The starting design was an 85-residue helical minibinder, lying mainly with its second and fourth helices against the strands and loops of an allene oxide cyclase barrel-like domain-containing protein from Rhodobacterales.

Target: MIDVRLTAVLLAVSSPVFAETVQTERVSYGMASNFFDPLSNNLIAYKTETKYDEFEQGEDDRLKLAAMHCFGSFVIVRGITSGGGNCTLTDVNGDRVLQAWRIDHVTLGKGYGTWSFIGGTGAHEGITGRGYFLNEETARSGIVKITTTGTVTWPE

Starting binder: SLEERLEEIIEEAKEEAGGDPHKAILLSFINIGIALEDELNEDVEKEILAVVLKSFGDNAQFFVMNDAKFLGIDYEDVEEKAEEL

Predicted structure:
Amino acid sequence: MIDVRLTAVLLAVSSPVFAETVQTERVSYGMASNFFDPLSNNLIAYKTETKYDEFEQGEDDRLKLAAMHCFGSFVIVRGITSGGGNCTLTDVNGDRVLQAWRIDHVTLGKGYGTWSFIGGTGAHEGITGRGYFLNEETARSGIVKITTTGTVTWPE
Amino acid sequence: SLEERLEEIIEEAKEEAGGDPHKAILLSFINIGIALEDELNEDVEKEILAVVLKSFGDNAQFFVMNDAKFLGIDYEDVEEKAEEL
């Protein structure tokens, strides 16, 4: 009588690990604090700081924000606005992303510009991204709304 | 009227700006954008620019020229409308 050994062959199926690229759209609301220094009618400097704490974002977004703190400065020279700054993003798990932004133009009091990710921590190590933003004042005193769109890539 | 509504917003912006015409122009555009959020079209945009130009004169000229450019509105049409108001 030949004993038949049951040999379990475990097939280890390793899934390829790929960079993940997503299209993103987020609406963020925060309290702005601005400093305005008009040197003359055609030469203005101003500084902004906004702390965003309310977000319209997907429940399952890989970058789901709990806070975003933005700051920067602008000049307005003969009606043309230029400048930029940075944001620090904190996700719901406490992992963080550093963002740069630059104003493109201001039209009818609304700011249009670009953003890019500089880097991240924890789950966002090696993150990249770029896109556009629209910044608007809201009817709620001191509250600004920023709509961001673009692409975000995690390396693995 | 739209003109009267815009002029009221501008006068409030002038008070908020504390006598700085450049700050008043910026606040005017911001406050108009808030008030008219769902009402914008090319004719409304042209009237906004014309009323701002009328209200601030040469101080607003470069702001209005730059906004007209990005909105696809001929600045000469804005000037003509400002004269009619």

Helix 2 reached from the target's Asn41 and Phe36 across to Glu137, while helix 4 covered Arg78, Gly79 and the stretch from His105 to Leu108. All structures and binding effects here were computed, not measured. Each mutation was made on the best design so far, the baseline.

The first round tried Phe62→Val in helix 4, where the ring had rested on the target's Arg78. In terms of predicted binding, this was a large step backward. The variant could not be placed reliably, perhaps because a β-branched side chain sits badly in this helical turn.

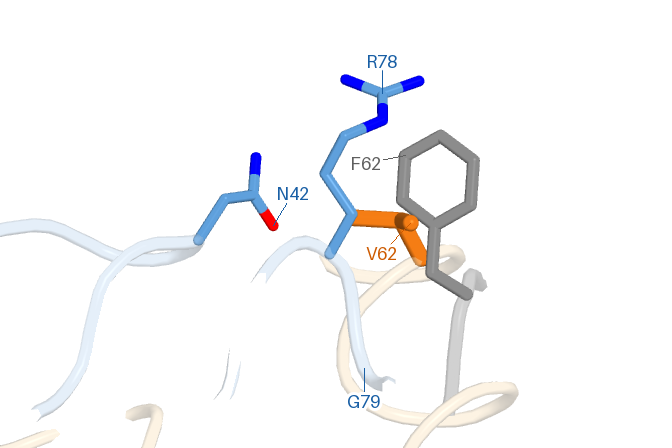
Phe62→Val overlaid on the baseline pose near Asn42, Arg78 and Gly79, with the old side chain gray, the new one orange and target residues blue. The close-ups each come from a single predicted structure, whose polar contacts are dashed; a bond that most other predictions lack is treated as absent in the text.

Glu37→Asn altered a binder loop residue with no consistent target contact. Predicted binding weakened, although Asn37 hydrogen-bonded to the target's Lys110. Losing a negative charge near that lysine may have cost more than the bond returned.

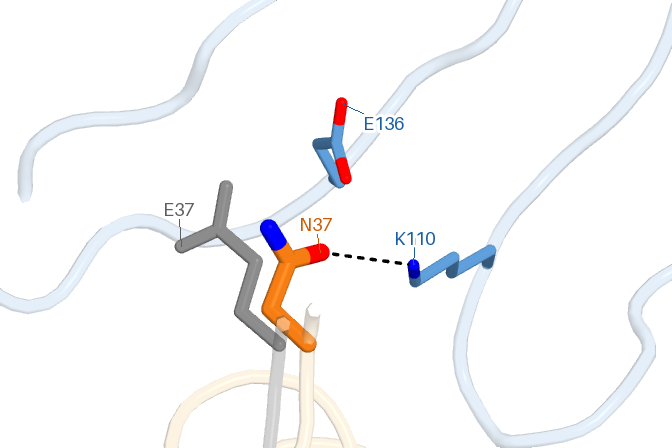
Glu37→Asn with the target's Lys110 and Glu136.

Lys23→Asp replaced a helix 2 side chain lying against the target's Phe36. It was computed to be strongly unfavorable, leaving no dependable pose. Aspartate is a poor helix former and may have unsettled the start of helix 2.

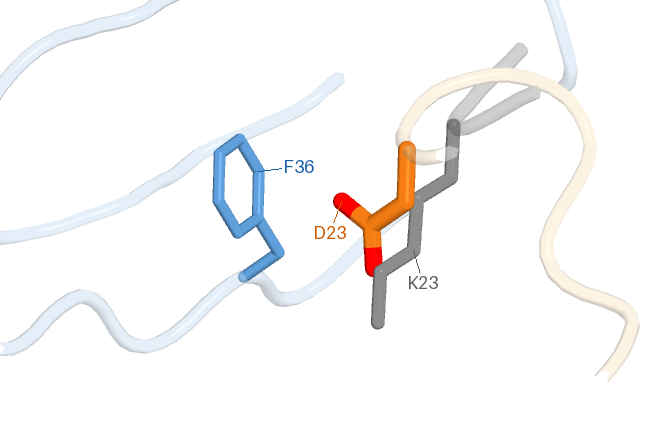
Lys23→Asp with the target's Phe36.

Leu26→Arg changed a residue nestled against the target's Phe36 and Ile76. The modeled interface was much less stable, and no convincing arrangement emerged. A long, charged side chain presumably suited this hydrophobic patch poorly.

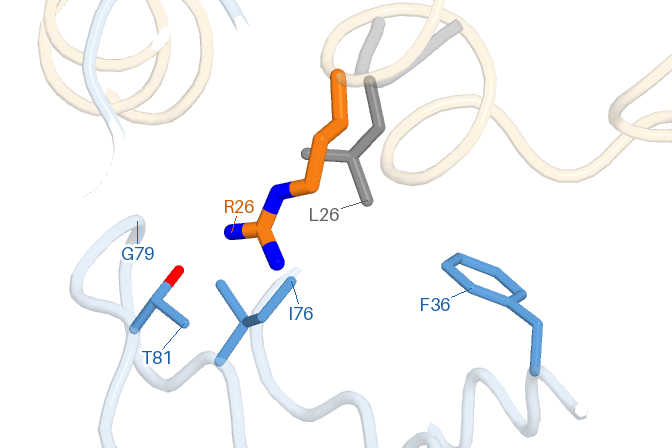
Leu26→Arg overlaid on the baseline pose near the target's Phe36, Ile76, Gly79 and Thr81.

His22→Thr, early in helix 2, replaced a residue that touched the target's Asn41 and Ile44 and hydrogen-bonded to the Asn41 backbone. The model suggested tighter binding, and this became the baseline. Thr22 kept those interactions and added Pro38, so a compact side chain probably fitted the corner better. Elsewhere, the binder's Lys23 reached Pro38 and its Ile48 reached Leu108, while its Asn66 and Asp67 lost their hydrogen bonds to the target backbone.

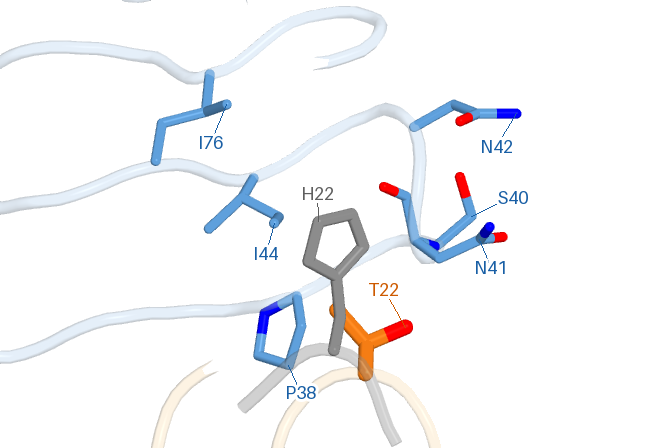
His22→Thr with the target's Pro38, Ser40, Asn41, Asn42, Ile44 and Ile76.

Lys23→Glu was made with the lysine now touching the target's Phe36 and Pro38. It was neither a predicted gain nor a loss, and was not kept. Glu23 made no lasting contact, so the lysine's packing looked dispensable. Aspartate's earlier cost may have reflected helix preference more than charge, though the baselines differed.

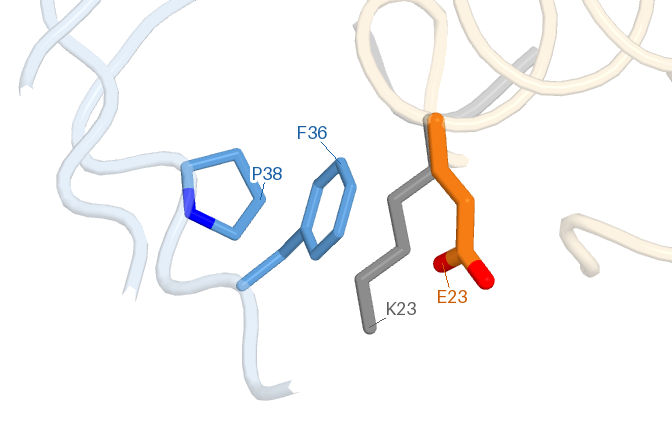
Lys23→Glu with the target's Phe36 and Pro38.

Thr22→Ser removed a methyl group from the residue fitted against the target's Pro38, Asn41 and Ile44. Predicted binding weakened sharply, and the pose became uncertain. Since serine retains the hydroxyl, the methyl's packing probably mattered.

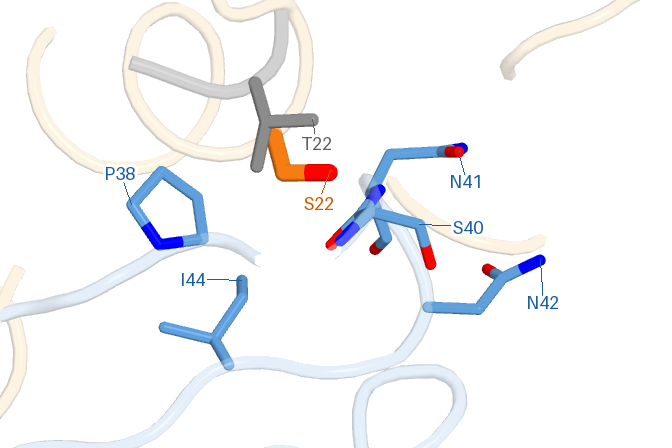
Thr22→Ser overlaid on the baseline pose near the target's Pro38, Ser40, Asn41, Asn42 and Ile44.

Asp67→Glu lengthened a helix 4 residue hydrogen-bonded to the target's His105 and Thr107. It was computed to be neutral, and the baseline stood. Glu67 still bonded to Thr107, packed against it, and exchanged His105 for the Leu108 backbone. Either carboxylate could apparently find partners here.

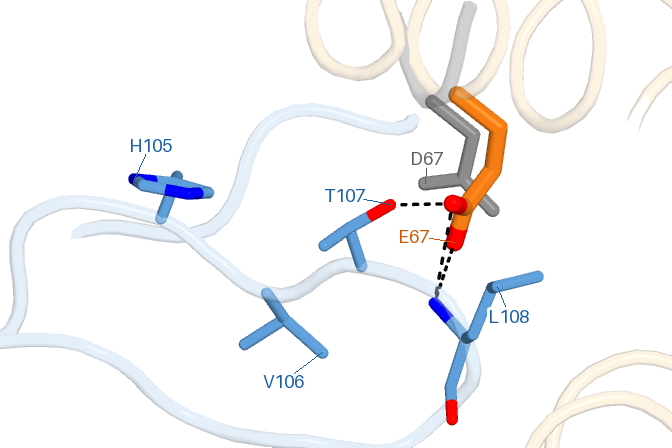
Asp67→Glu with the target's His105, Val106, Thr107 and Leu108.

Asp20→Thr changed a residue in the loop before helix 2 that only grazed the target's Pro38. The modeled interface was far less stable, with no trustworthy pose. So slight a contact does not explain this, though the aspartate may help cap and position the helix.

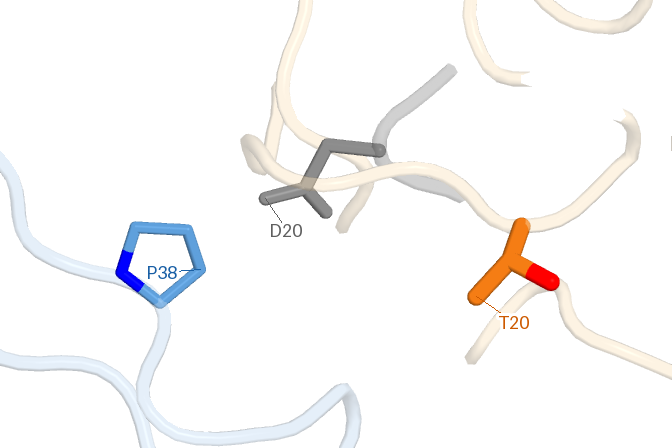
Asp20→Thr overlaid on the baseline pose near the target's Pro38.

Asp67→Tyr put a ring in place of the carboxylate bonded to the target's His105 and Thr107. The model suggested much looser binding and settled on no clear placement. Tyrosine was probably too bulky, or unable to replace the acid's hydrogen bonds.

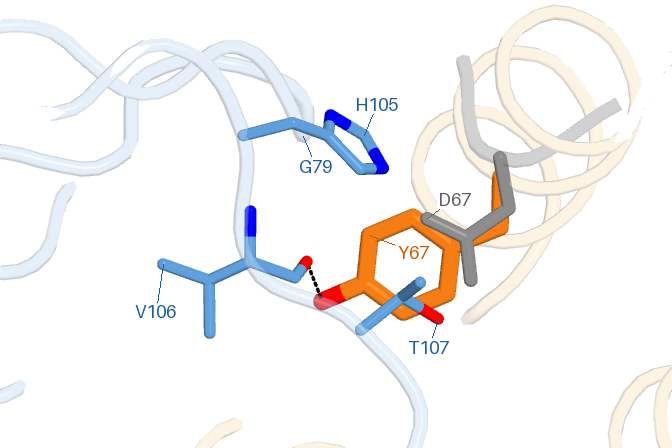
Asp67→Tyr with the target's Gly79, His105, Val106 and Thr107.

Phe62→Tyr added a hydroxyl to the ring now lying on the target's Asn42 and Arg78. Predicted binding neither gained nor lost, so phenylalanine stayed. Tyr62 touched the same residues, and its hydroxyl seemed to contribute little.

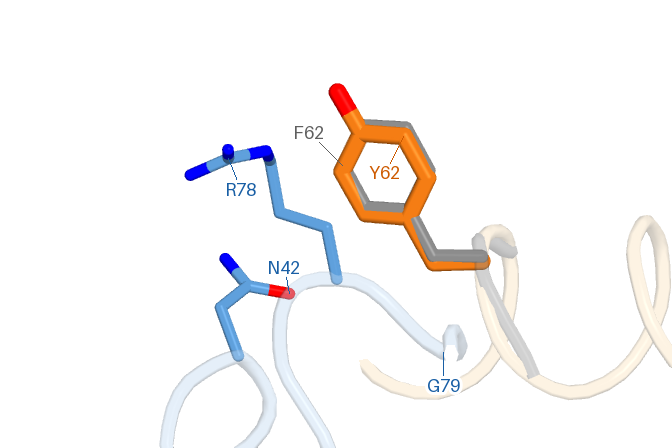
Phe62→Tyr with the target's Asn42, Arg78 and Gly79.

Phe62→Ile put an aliphatic side chain at that same contact with Asn42 and Arg78. Predicted binding fell steeply, and the complex was poorly defined. As with valine, β-branching was a likely culprit, and hydrophobicity alone did not suffice.

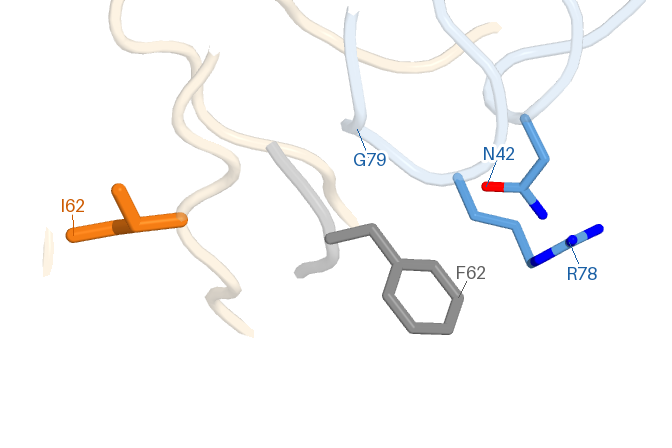
Phe62→Ile overlaid on the baseline pose near the target's Asn42, Arg78 and Gly79.

Leu26→His replaced the leucine, which in this baseline touched the target's Phe36 and Ile44. It was computed to be strongly unfavorable. His26 retained Phe36 but lost Ile44, and new helix 4 contacts with Ile76, Gly79 and Ile80 did not compensate. Together with arginine, this suggested that the patch rejects polar side chains.

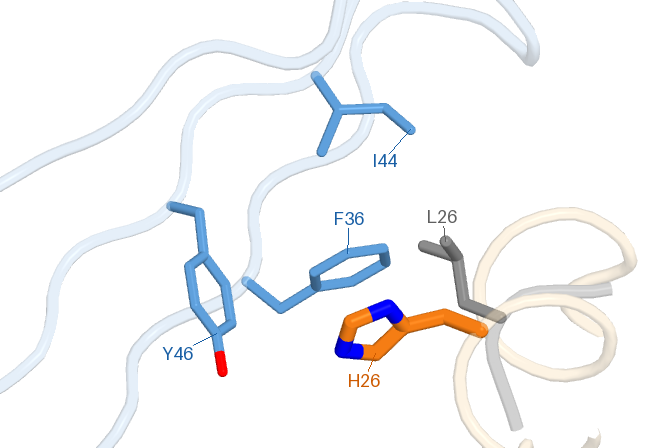
Leu26→His with the target's Phe36, Ile44 and Tyr46.

Ile30→Tyr enlarged a helix 2 residue that packed against the target's Gly109 and Glu137. The modeled interface was markedly less stable. Tyr30 kept only Gly109, and the binder's Ile34 lost Ala139, as though the ring had pushed this end of the helix away.

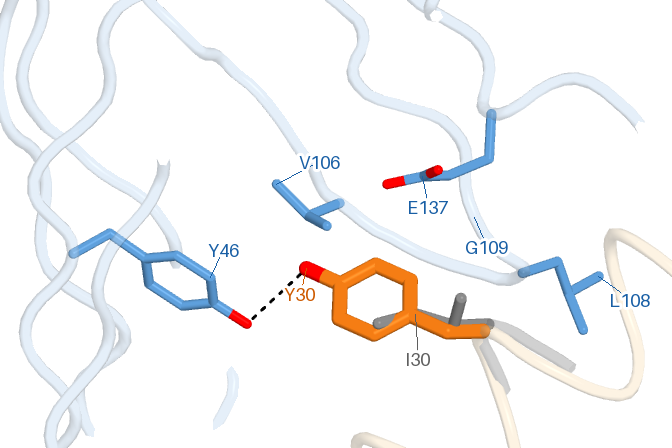
Ile30→Tyr with the target's Tyr46, Val106, Leu108, Gly109 and Glu137.

Gly33→Met added a side chain where helix 2 just brushed the target's Leu108 and Lys110. The model suggested looser binding. Met33 packed against both, but the binder's Ile30 lost Gly109 and its Ile48 lost Leu108. Despite some gains along helix 4, filling this space probably disturbed a close fit.

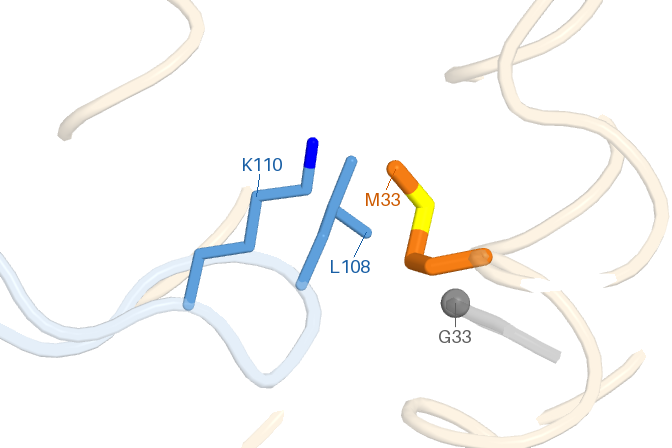
Gly33→Met with the target's Leu108 and Lys110.

Phe62→Asp exchanged the ring on the target's Asn42 and Arg78 for a short acid. In terms of predicted binding it was an improvement, and it became the baseline. Asp62 formed a salt bridge with Arg78, while the binder's Phe63 gained Ile76 and Gly79 and its Lys23 lost Phe36 and Pro38. Charge pairing plausibly served the arginine better than a ring did, and may have offset aspartate's weak helix preference.

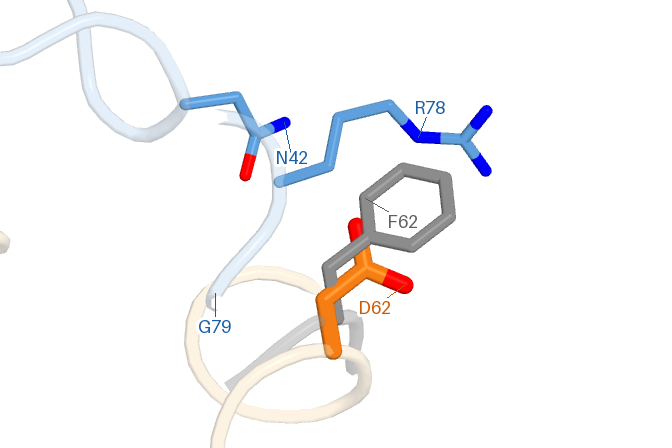
Phe62→Asp with the target's Asn42, Arg78 and Gly79.

Phe70→His changed a ring farther along helix 4 that rested on the target's His105. Predicted binding improved, and the mutation was kept. His70 touched both His105 and Thr107, and the binder's Lys23 regained Phe36. A smaller, more polar ring probably matched these polar strand residues better.

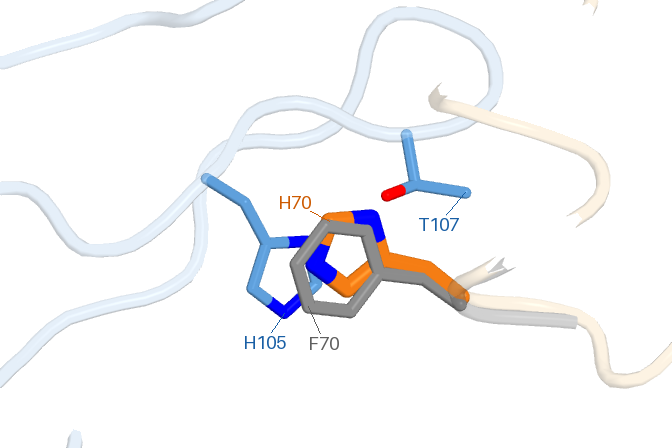
Phe70→His with the target's His105 and Thr107.

The best design overall carried His22→Thr/Phe62→Asp/Phe70→His. It had a confidently modeled interface and was predicted to bind far better than the start.

Final binder: SLEERLEEIIEEAKEEAGGDPTKAILLSFINIGIALEDELNEDVEKEILAVVLKSFGDNAQDFVMNDAKHLGIDYEDVEEKAEEL

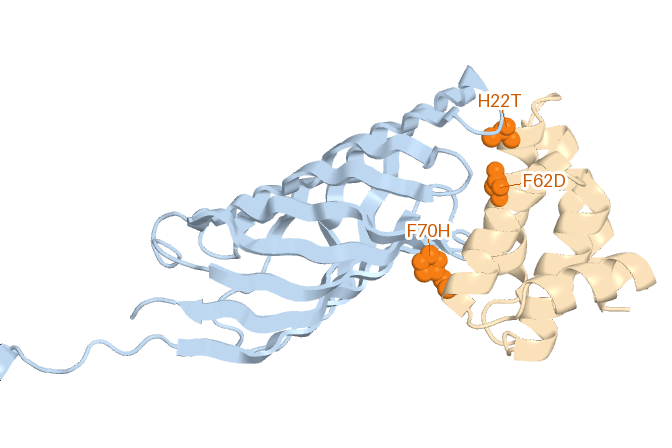
The final complex, with the target pale blue, the binder pale orange and side chains that differ from the start shown as orange spheres.

The predictions favor a binder that pairs compact hydrophobic packing on helix 2 with polar side chains on helix 4. On helix 2, that means threonine at 22 against the target's Pro38, Asn41 and Ile44, leucine at 26 on Phe36, isoleucine at 30 near Glu137, and glycine at 33. On helix 4, they favor aspartate at 62 beside the target's Arg78, although the final model showed packing there without a definite salt bridge. They also favor either acid at 67 and histidine at 70, facing the target's His105 to Leu108. The binder's Phe29, Glu45 and Leu71 on Leu108, Ile34 on Glu137 to Ala139, Asn59 on Asn41, and Phe63 and Asn66 on Gly79 completed the interface but were never varied.

The same predictions argue for keeping the binder's Asp20 and Glu37, despite their minimal contact. They disfavor serine at 22, aspartate at 23, polar residues at 26, added bulk at 30 or 33, β-branched residues at 62, and tyrosine at 67.